# An antibody Fv at the surface of a DUF4314 protein

The binder covers a patch of a DUF4314 domain-containing protein where short stretches of strand meet several loops. That surface mixes aromatic side chains with lysines, acidic residues and accessible backbone.

Target sequence: MKNRHTVVEALRALEGKRVELVEMKDPYTKLKPGTKGTVAFVDDMGTLHVDWDTGSKLGLVHGEDDYRVIK

Starting Fv: VH: EVQLVESGAEVVKPGASVKMSCKASGYTFTKYYIHWIKQTPGQGLEWIGAIHTGSGRTSYTQKFKVKATLTSDKSSSTAYMQLSSLTSEDSAVYFCARGHPRSEDRMYYWGQGTSVTVSS VL: DIVMTQSPASLTVSLGQRATISCRASKSFSEDGEDILHWYQQRPGQPPKLLIYLVDSLESGVPARFNGSGSGTDFTLNIHPVEEEDAATYYCQHFFRDLITFGSGTKLEIK

A model of the two together, with the target as the first chain:
């Protein structure tokens, strides 16, 4: 397994990319699986800050939340 | 326990600038946005903007894009707001607040407020 | 830009009765997705406190006598039965993308 610095740098390539929510085990959201958004930026903790098409700013935590990159 | 402690009251002259602080503790400072909210007597709450303290990214309400500048210092876990070209309309209580990385659309923790009085 | 208008601006309610507070958005985002609407309570001399998130979900530690509802442009906070400690100003708050907008506020007094 790569260290966090290497993982975060790889994740930053996702900035500007489209993603789709697959599953989130977080009680703070009502976003549905299949919701799409654009990665605005990736922070040093590996959180993807997403501008969801629904208007949400829900963050994705890599390794905890289930998402896919779409073109 | 999460705490946000704001700097003390300010009395300033019209045309000056003021910089207030919000010292965070009890959590990983760089993981969260810090929001800033203005409250005037009788006018209620106005969202000024927010800063993601880890990345430095900021968002502002259009009204405040020129008036306010949000910064932060990772080493001291402190967020700052500077208000420029002060007028009597800037007299208010200013809160800092924090959300959650998965719900930055709402504020769970609030500072006690910084009172700014612009004396004419 | 969105304007959030609350009504009434103030109300006085007898202990044990129902308080109803309305929050209206100048436009709706329901067609594009989620209604991101929250309610805060602010007691005199204190910062605001989150009560209800995402229209109808109670924040931890908030009594069940607080109830949120609504969709689109019209949202409601109900307090039943009203208790003395509920004397406060209540704000709705909308979110869309990177913008947060507070409602005009409603002051609740207990008689």
């Amino acid at each position: 397994m790569k260290n966090r610095h290497t993982v975060v740098e790889a994740l930053r390539a996702l900035e500007g990319k489209r993603v789709e929510l697959v599953e989130m085990k977080d009680p703070y959201t009502k976003l549905k699986p299949g919701t799409k958004g654009t990665v605005a930026f990736v922070d040093d903790m590996g959180t993807l800050h997403v501008d969801w098409d629904t208007g949400s700013k829900l963050g994705l935590v890599h390794g905890e939340d289930d998402y896919r990159v779409i073109k | 326990e999460v705490q946000l402690v704001e700097s003390g009251a300010e009395v300033v002259k019209p045309g000056a600038s003021v910089k207030m602080s919000c010292k965070a503790s009890g959590y990983t400072f760089t993981k969260y946005y810090i929001h800033w909210i203005k409250q005037t007597p009788g006018q209620g709450l106005e969202w000024i903007g927010a800063i993601h303290t880890g990345s430095g990214r900021t968002s502002y309400t259009q009204k405040f894009k020129v008036k306010a500048t949000l910064t932060s210092d990772k080493s001291s876990s402190t967020a700052y707001m500077q208000l420029s070209s002060l007028t009597s309309e800037d007299s208010a209580v200013y809160f800092c607040a924090r959300g959650h990385p998965r719900s930055e659309d709402r504020m769970y923790y609030w500072g006690q407020g910084t009172s700014v009085t612009v004396s004419s | 830009d969105i304007v959030m208008t609350q009504s009434p601006a103030s109300l006085t309610v007898s202990l044990g009765q129902r308080a109803t507070i309305s929050c209206r958005a100048s436009k709706s985002f329901s067609e594009d997705g989620e209604d991101i609407l929250h309610w805060y309570q602010q007691r005199p001399g204190q910062p605001p406190k989150l009560l209800i998130y995402l229209v109808d979900s109670l924040e931890s530690g908030v009594p069940a006598r607080f109830n949120g509802s609504g969709s689109g442009t019209d949202f409601t906070l109900n307090i039943h039965p009203v208790e003395e400690e509920d004397a406060a100003t209540y704000y709705c708050q909308h979110f869309f993308r990177d913008l947060i907008t507070f409602g005009s506020g409603t002051k609740l007094e207990i008689k």

Residues are numbered sequentially along each chain, and binder positions carry a VH or VL label. All structures and effects on binding here are a prediction model's estimates, not measurements. Each mutant is compared with the template, the best design up to that point.

## CDR-H1 and CDR-H3

What does VH p.Lys31Gly do to a CDR-H1 position that rests against target Met45?

Prediction: Binding is improved, and this mutant becomes the template. The glycine only grazes target Asp43 and Met45, while VH Tyr108 and VL Ser57 lose their contacts with target Tyr28 and Lys30, respectively. These changes offer no clear explanation for the gain.

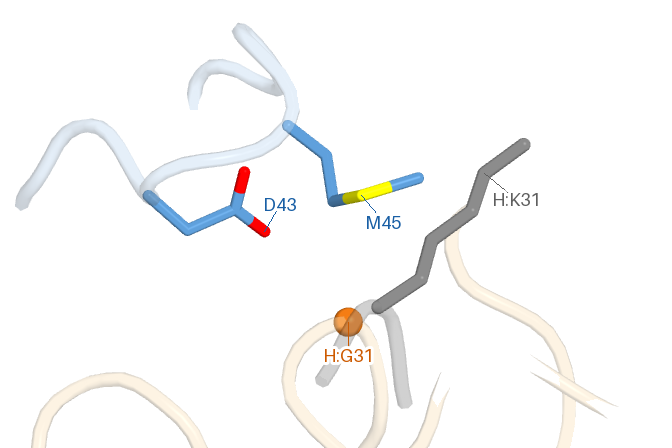
VH p.Lys31Gly near target Asp43 and Met45, with the old side chain in gray, the new one in orange and target residues in blue. The close-ups each come from a single predicted structure, whose polar contacts are dashed; the text follows the consensus of the predictions, so the two can differ.

VH Glu104, in CDR-H3, has no consistent contact with the target. What follows from p.Glu104Phe?

Prediction: Affinity increases, and the substitution is carried forward. The ring lies against target Lys57, and VH Arg102 gains a main-chain hydrogen bond with target Gly59. The lysine's long hydrocarbon stem probably offers a good surface for an aromatic ring.

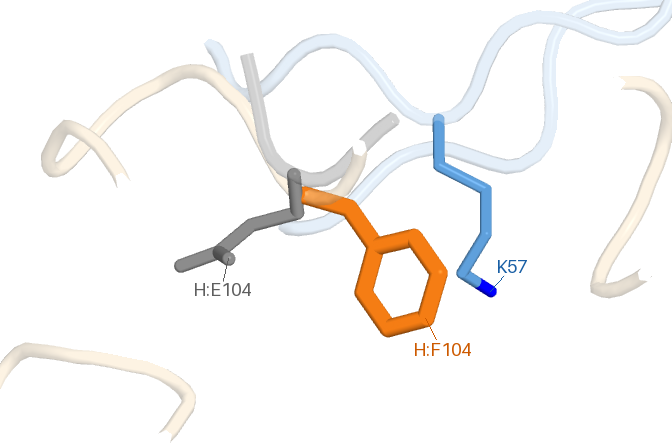
VH p.Glu104Phe beside target Lys57.

## CDR-L3 and the CDR1 loops

VL Phe96 sits against target Gly55. Does adding a hydroxyl with p.Phe96Tyr matter?

Prediction: Binding is essentially unchanged, so the template stays. Tyrosine covers the same glycine, and its hydroxyl finds no evident partner.

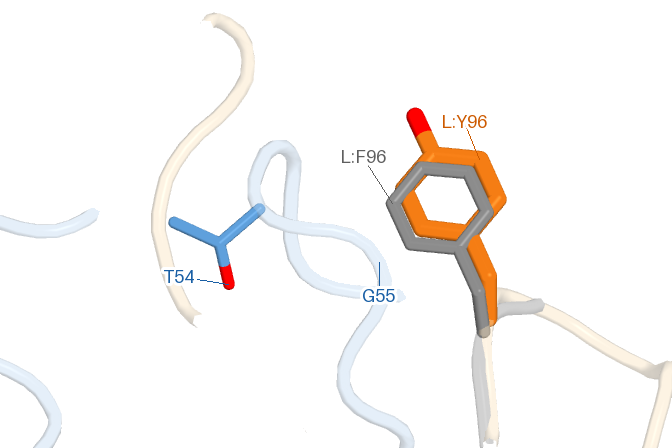
VL p.Phe96Tyr with target Thr54 and Gly55.

VH Tyr33 contacts target Phe41, and VL Gly33 brushes target Thr54. How do VH p.Tyr33Trp and VL p.Gly33Ala fare together?

Prediction: The pair increases affinity and joins the template. Tryptophan keeps the Phe41 contact, alanine still only brushes Thr54, and VL Glu34 gains a main-chain hydrogen bond with that threonine. A broader ring or a less flexible CDR-L1 could be responsible, but neither substitution is tested alone.

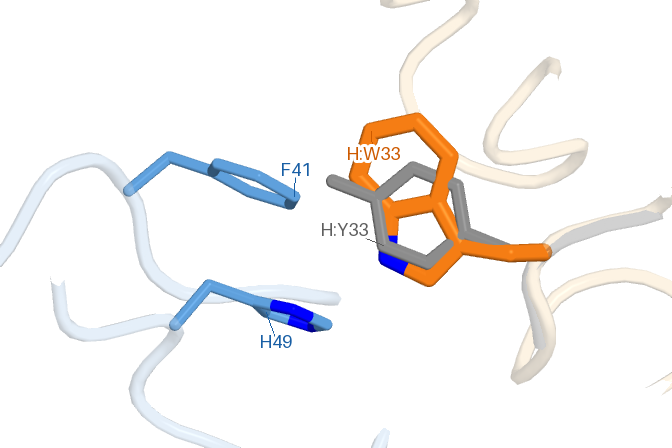
VH p.Tyr33Trp, one of the paired substitutions, with target Phe41 and His49.

On this template, VL Phe96 still lies against target Gly55. What does VL p.Phe96Tyr do here?

Prediction: Again binding is about the same, and phenylalanine stays. The Gly55 contact persists, while VH His100 loses touch with target Tyr28 at no apparent cost.

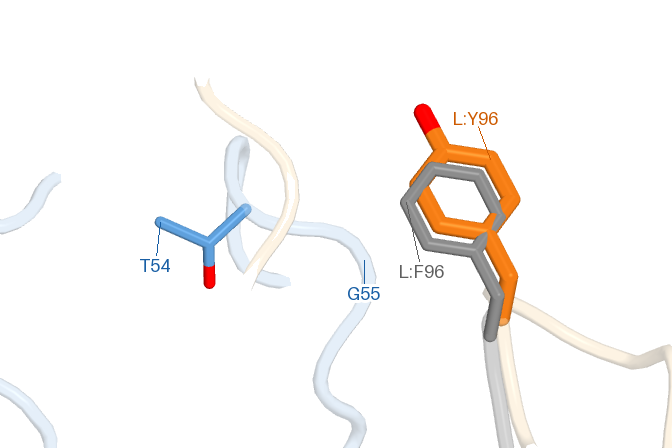
VL p.Phe96Tyr on the updated template, near target Thr54 and Gly55.

## CDR-H2 and the neighboring loops

VH His52 contacts target Phe41 and hydrogen-bonds to Asp43. VL Arg97 lies against target Gly55 and hydrogen-bonds to the backbone of Asp53 and Gly55. What happens with VH p.His52Val plus VL p.Arg97Ile?

Prediction: Affinity decreases sharply, and both are discarded. Valine keeps only Phe41, and isoleucine hardly reaches Gly55. VL Asp98 also comes close to the like-charged target Asp51. The lost hydrogen bonds are a plausible cause, though the blame cannot be divided between the substitutions.

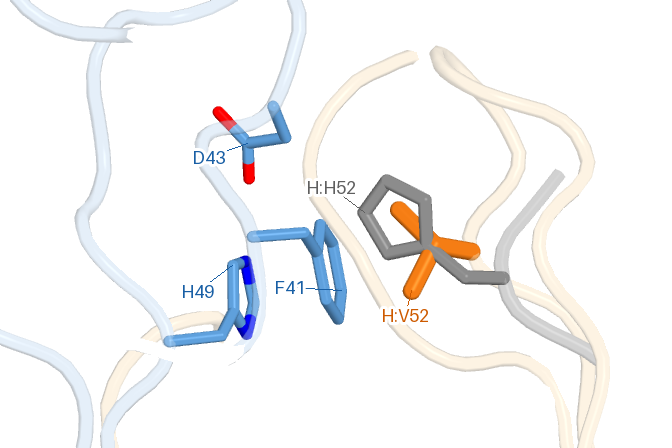
VH p.His52Val, one of the paired substitutions, with target Phe41, Asp43 and His49.

What about VH p.His52Tyr alone, at that same contact with target Phe41 and Asp43?

Prediction: Binding is reduced, so histidine remains. Tyrosine keeps both contacts and a hydrogen bond to Asp43, and also reaches target His49, but VH Thr28 loses target Met45. The hydrogen bond alone seems insufficient, and the site may suit histidine's compact ring.

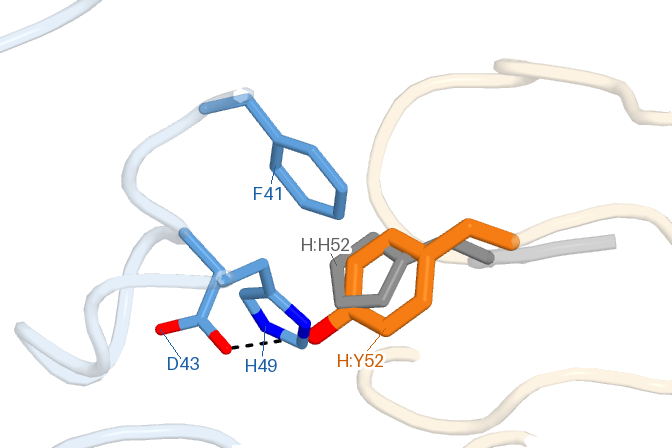
VH p.His52Tyr among target Phe41, Asp43 and His49.

## CDR-L2 and CDR-L1

VL Ser57 hydrogen-bonds to target Lys30 in the template. What is the effect of p.Ser57Gly?

Prediction: There is no real change in binding, and serine is kept. The hydrogen bond disappears, as does the contact between VH His100 and target Tyr28. Lys30 also pairs with VL Asp56, which may make the serine dispensable.

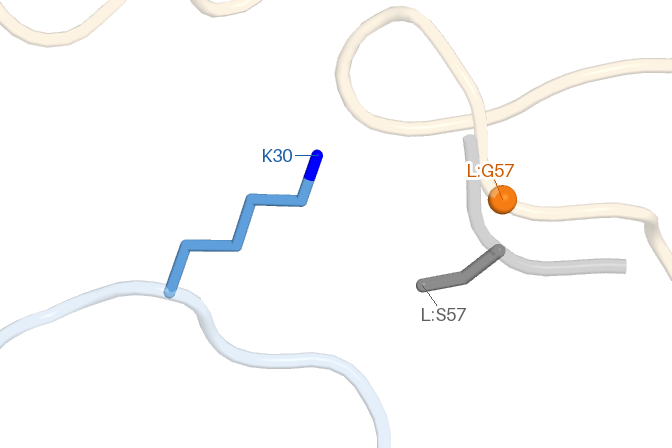
VL p.Ser57Gly near target Lys30.

VL Asp32 makes only glancing contact with target Thr54. How does the bulkier p.Asp32Tyr compare?

Prediction: Affinity decreases, and the template stands. The ring settles against Thr54, but the main-chain hydrogen bond from VL Glu34 to that residue is lost. Making room for the ring may shift the loop.

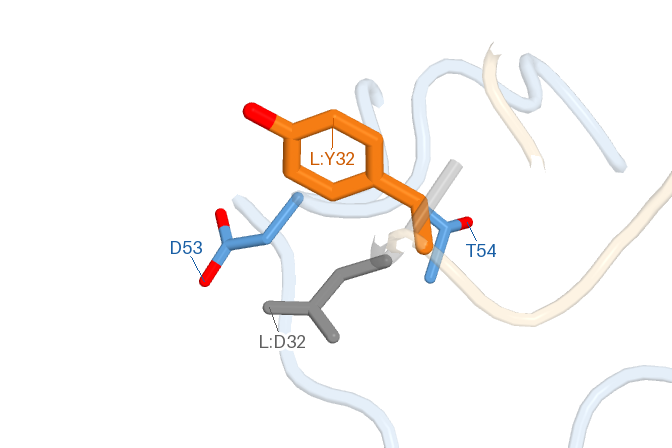
VL p.Asp32Tyr with target Asp53 and Thr54.

## VH at target Tyr28 and Phe41

VH His100 leans on target Tyr28. Does p.His100Tyr alter binding?

Prediction: Binding is effectively unchanged, and the substitution is not kept. The tyrosine has no lasting contact with the target, which suggests that the histidine's contact contributes little.

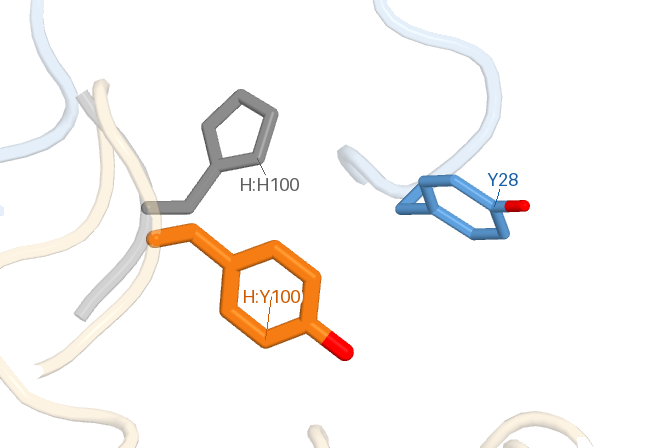
VH p.His100Tyr and target Tyr28.

VH Ser55 touches target Phe41. What comes of introducing a charge with p.Ser55Asp?

Prediction: This mutant shows reduced binding and is set aside. Aspartate still touches Phe41, while the contacts of VH Thr28 with target Met45 and VH His100 with target Tyr28 drop out. A carboxylate may be unwelcome beside a hydrophobic ring and near target Asp43 and Asp44.

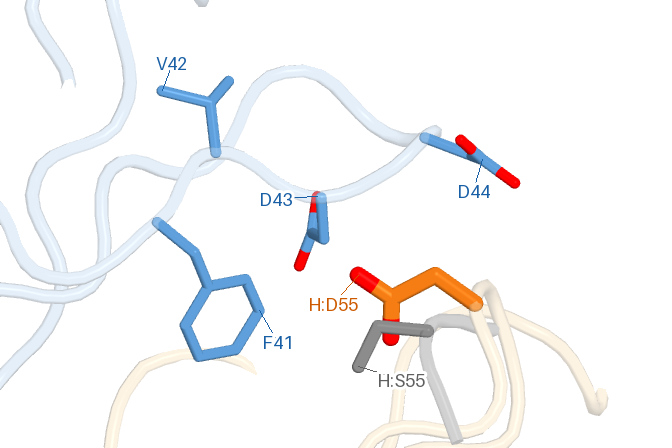
VH p.Ser55Asp alongside target Phe41, Val42, Asp43 and Asp44.

## The target loop from Thr54 to Lys57

VL Glu34 shares a main-chain hydrogen bond with target Thr54. What does the charge reversal p.Glu34Lys do?

Prediction: Affinity falls steeply, so glutamate stays. The hydrogen bond is gone, and the new lysine lies against target Lys30. Several VH contacts shift as well. Repulsion between the lysines probably helps unsettle the interface.

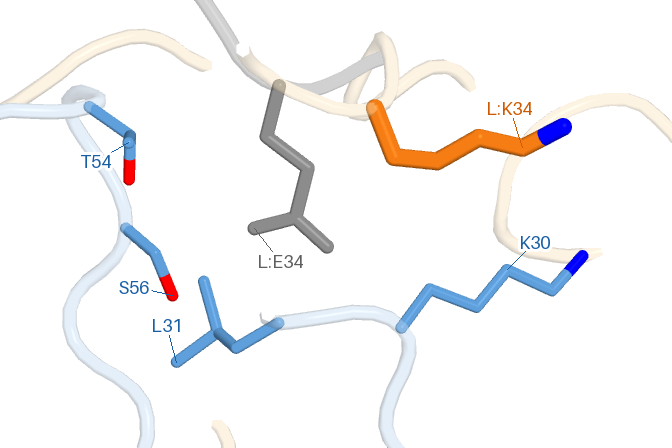
VL p.Glu34Lys with target Lys30, Leu31, Thr54 and Ser56.

VL Phe95 lies across target Ser56 and Lys57. How does p.Phe95Arg fare?

Prediction: Binding is greatly reduced, and the mutant is dropped. Arginine keeps both contacts and adds a hydrogen bond to the backbone of target Gly55. However, VL Asp98 loses its salt bridge with Lys57, VL Ile36 leaves Ser56, and VL Glu34 loses its bond to Thr54. A positive charge beside Lys57 likely disturbs this region more than new VH contacts can offset.

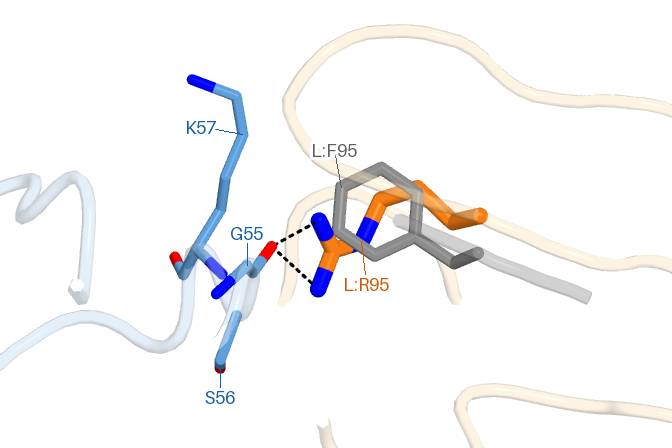
VL p.Phe95Arg against target Gly55, Ser56 and Lys57.

What if VL Phe96, resting on target Gly55, gives up its ring through p.Phe96Ile?

Prediction: Affinity holds about level, leaving the template as it is. Isoleucine only skims Gly55. Together with the tyrosine mutants, this suggests a tolerant position.

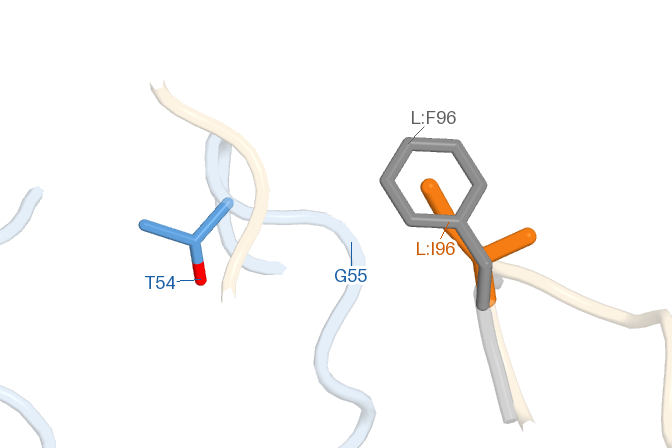
VL p.Phe96Ile near target Thr54 and Gly55.

VH Phe104 lies along target Lys57. Does p.Phe104Tyr make a difference?

Prediction: Binding is practically unchanged, and phenylalanine is retained. Tyrosine makes the same contact, so the ring appears to be the useful feature.

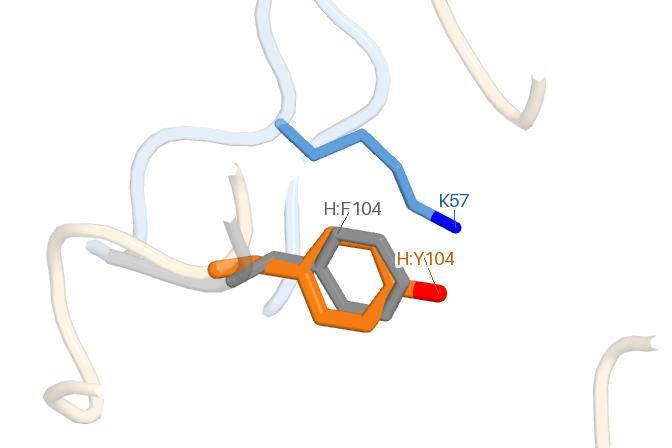
VH p.Phe104Tyr beside target Lys57.

## The whole interface

The best design carries VH p.Lys31Gly, p.Tyr33Trp and p.Glu104Phe, plus VL p.Gly33Ala. Its predicted binding is much improved over the starting Fv, though the modelled interface is only moderately confident.

Final Fv: VH: EVQLVESGAEVVKPGASVKMSCKASGYTFTGYWIHWIKQTPGQGLEWIGAIHTGSGRTSYTQKFKVKATLTSDKSSSTAYMQLSSLTSEDSAVYFCARGHPRSFDRMYYWGQGTSVTVSS VL: DIVMTQSPASLTVSLGQRATISCRASKSFSEDAEDILHWYQQRPGQPPKLLIYLVDSLESGVPARFNGSGSGTDFTLNIHPVEEEDAATYYCQHFFRDLITFGSGTKLEIK

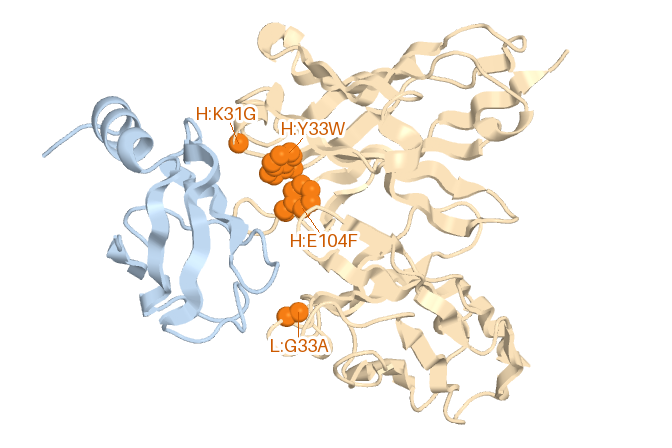
The final complex, with the target in pale blue, the binder in pale orange and side chains that differ from the start as orange spheres.

The predictions favor aromatic rings around target Lys57: phenylalanine or tyrosine at VH 104 and phenylalanine at VL 95, with VL Asp98 supplying the opposite charge. They also favor preserving the backbone hydrogen bonds that VL Glu34 and Arg97 make along target Asp53 to Gly55. Around target Phe41 and Asp43, the preferred set is VH Trp33, His52 and an uncharged Ser55, with glycine at VH 31. The tryptophan's support comes only in combination with VL Ala33.

VH Arg102 forms salt bridges with target Glu64 and Asp65, and VL Asp56 with target Lys30, though neither position is varied. VL 57, VL 96 and VH 100 tolerate the substitutions tried. The predictions argue against positive charges at VL 34 and VL 95, close to the target's lysines, against aspartate at VH 55, and against a bulky tyrosine at VH 52 or VL 32.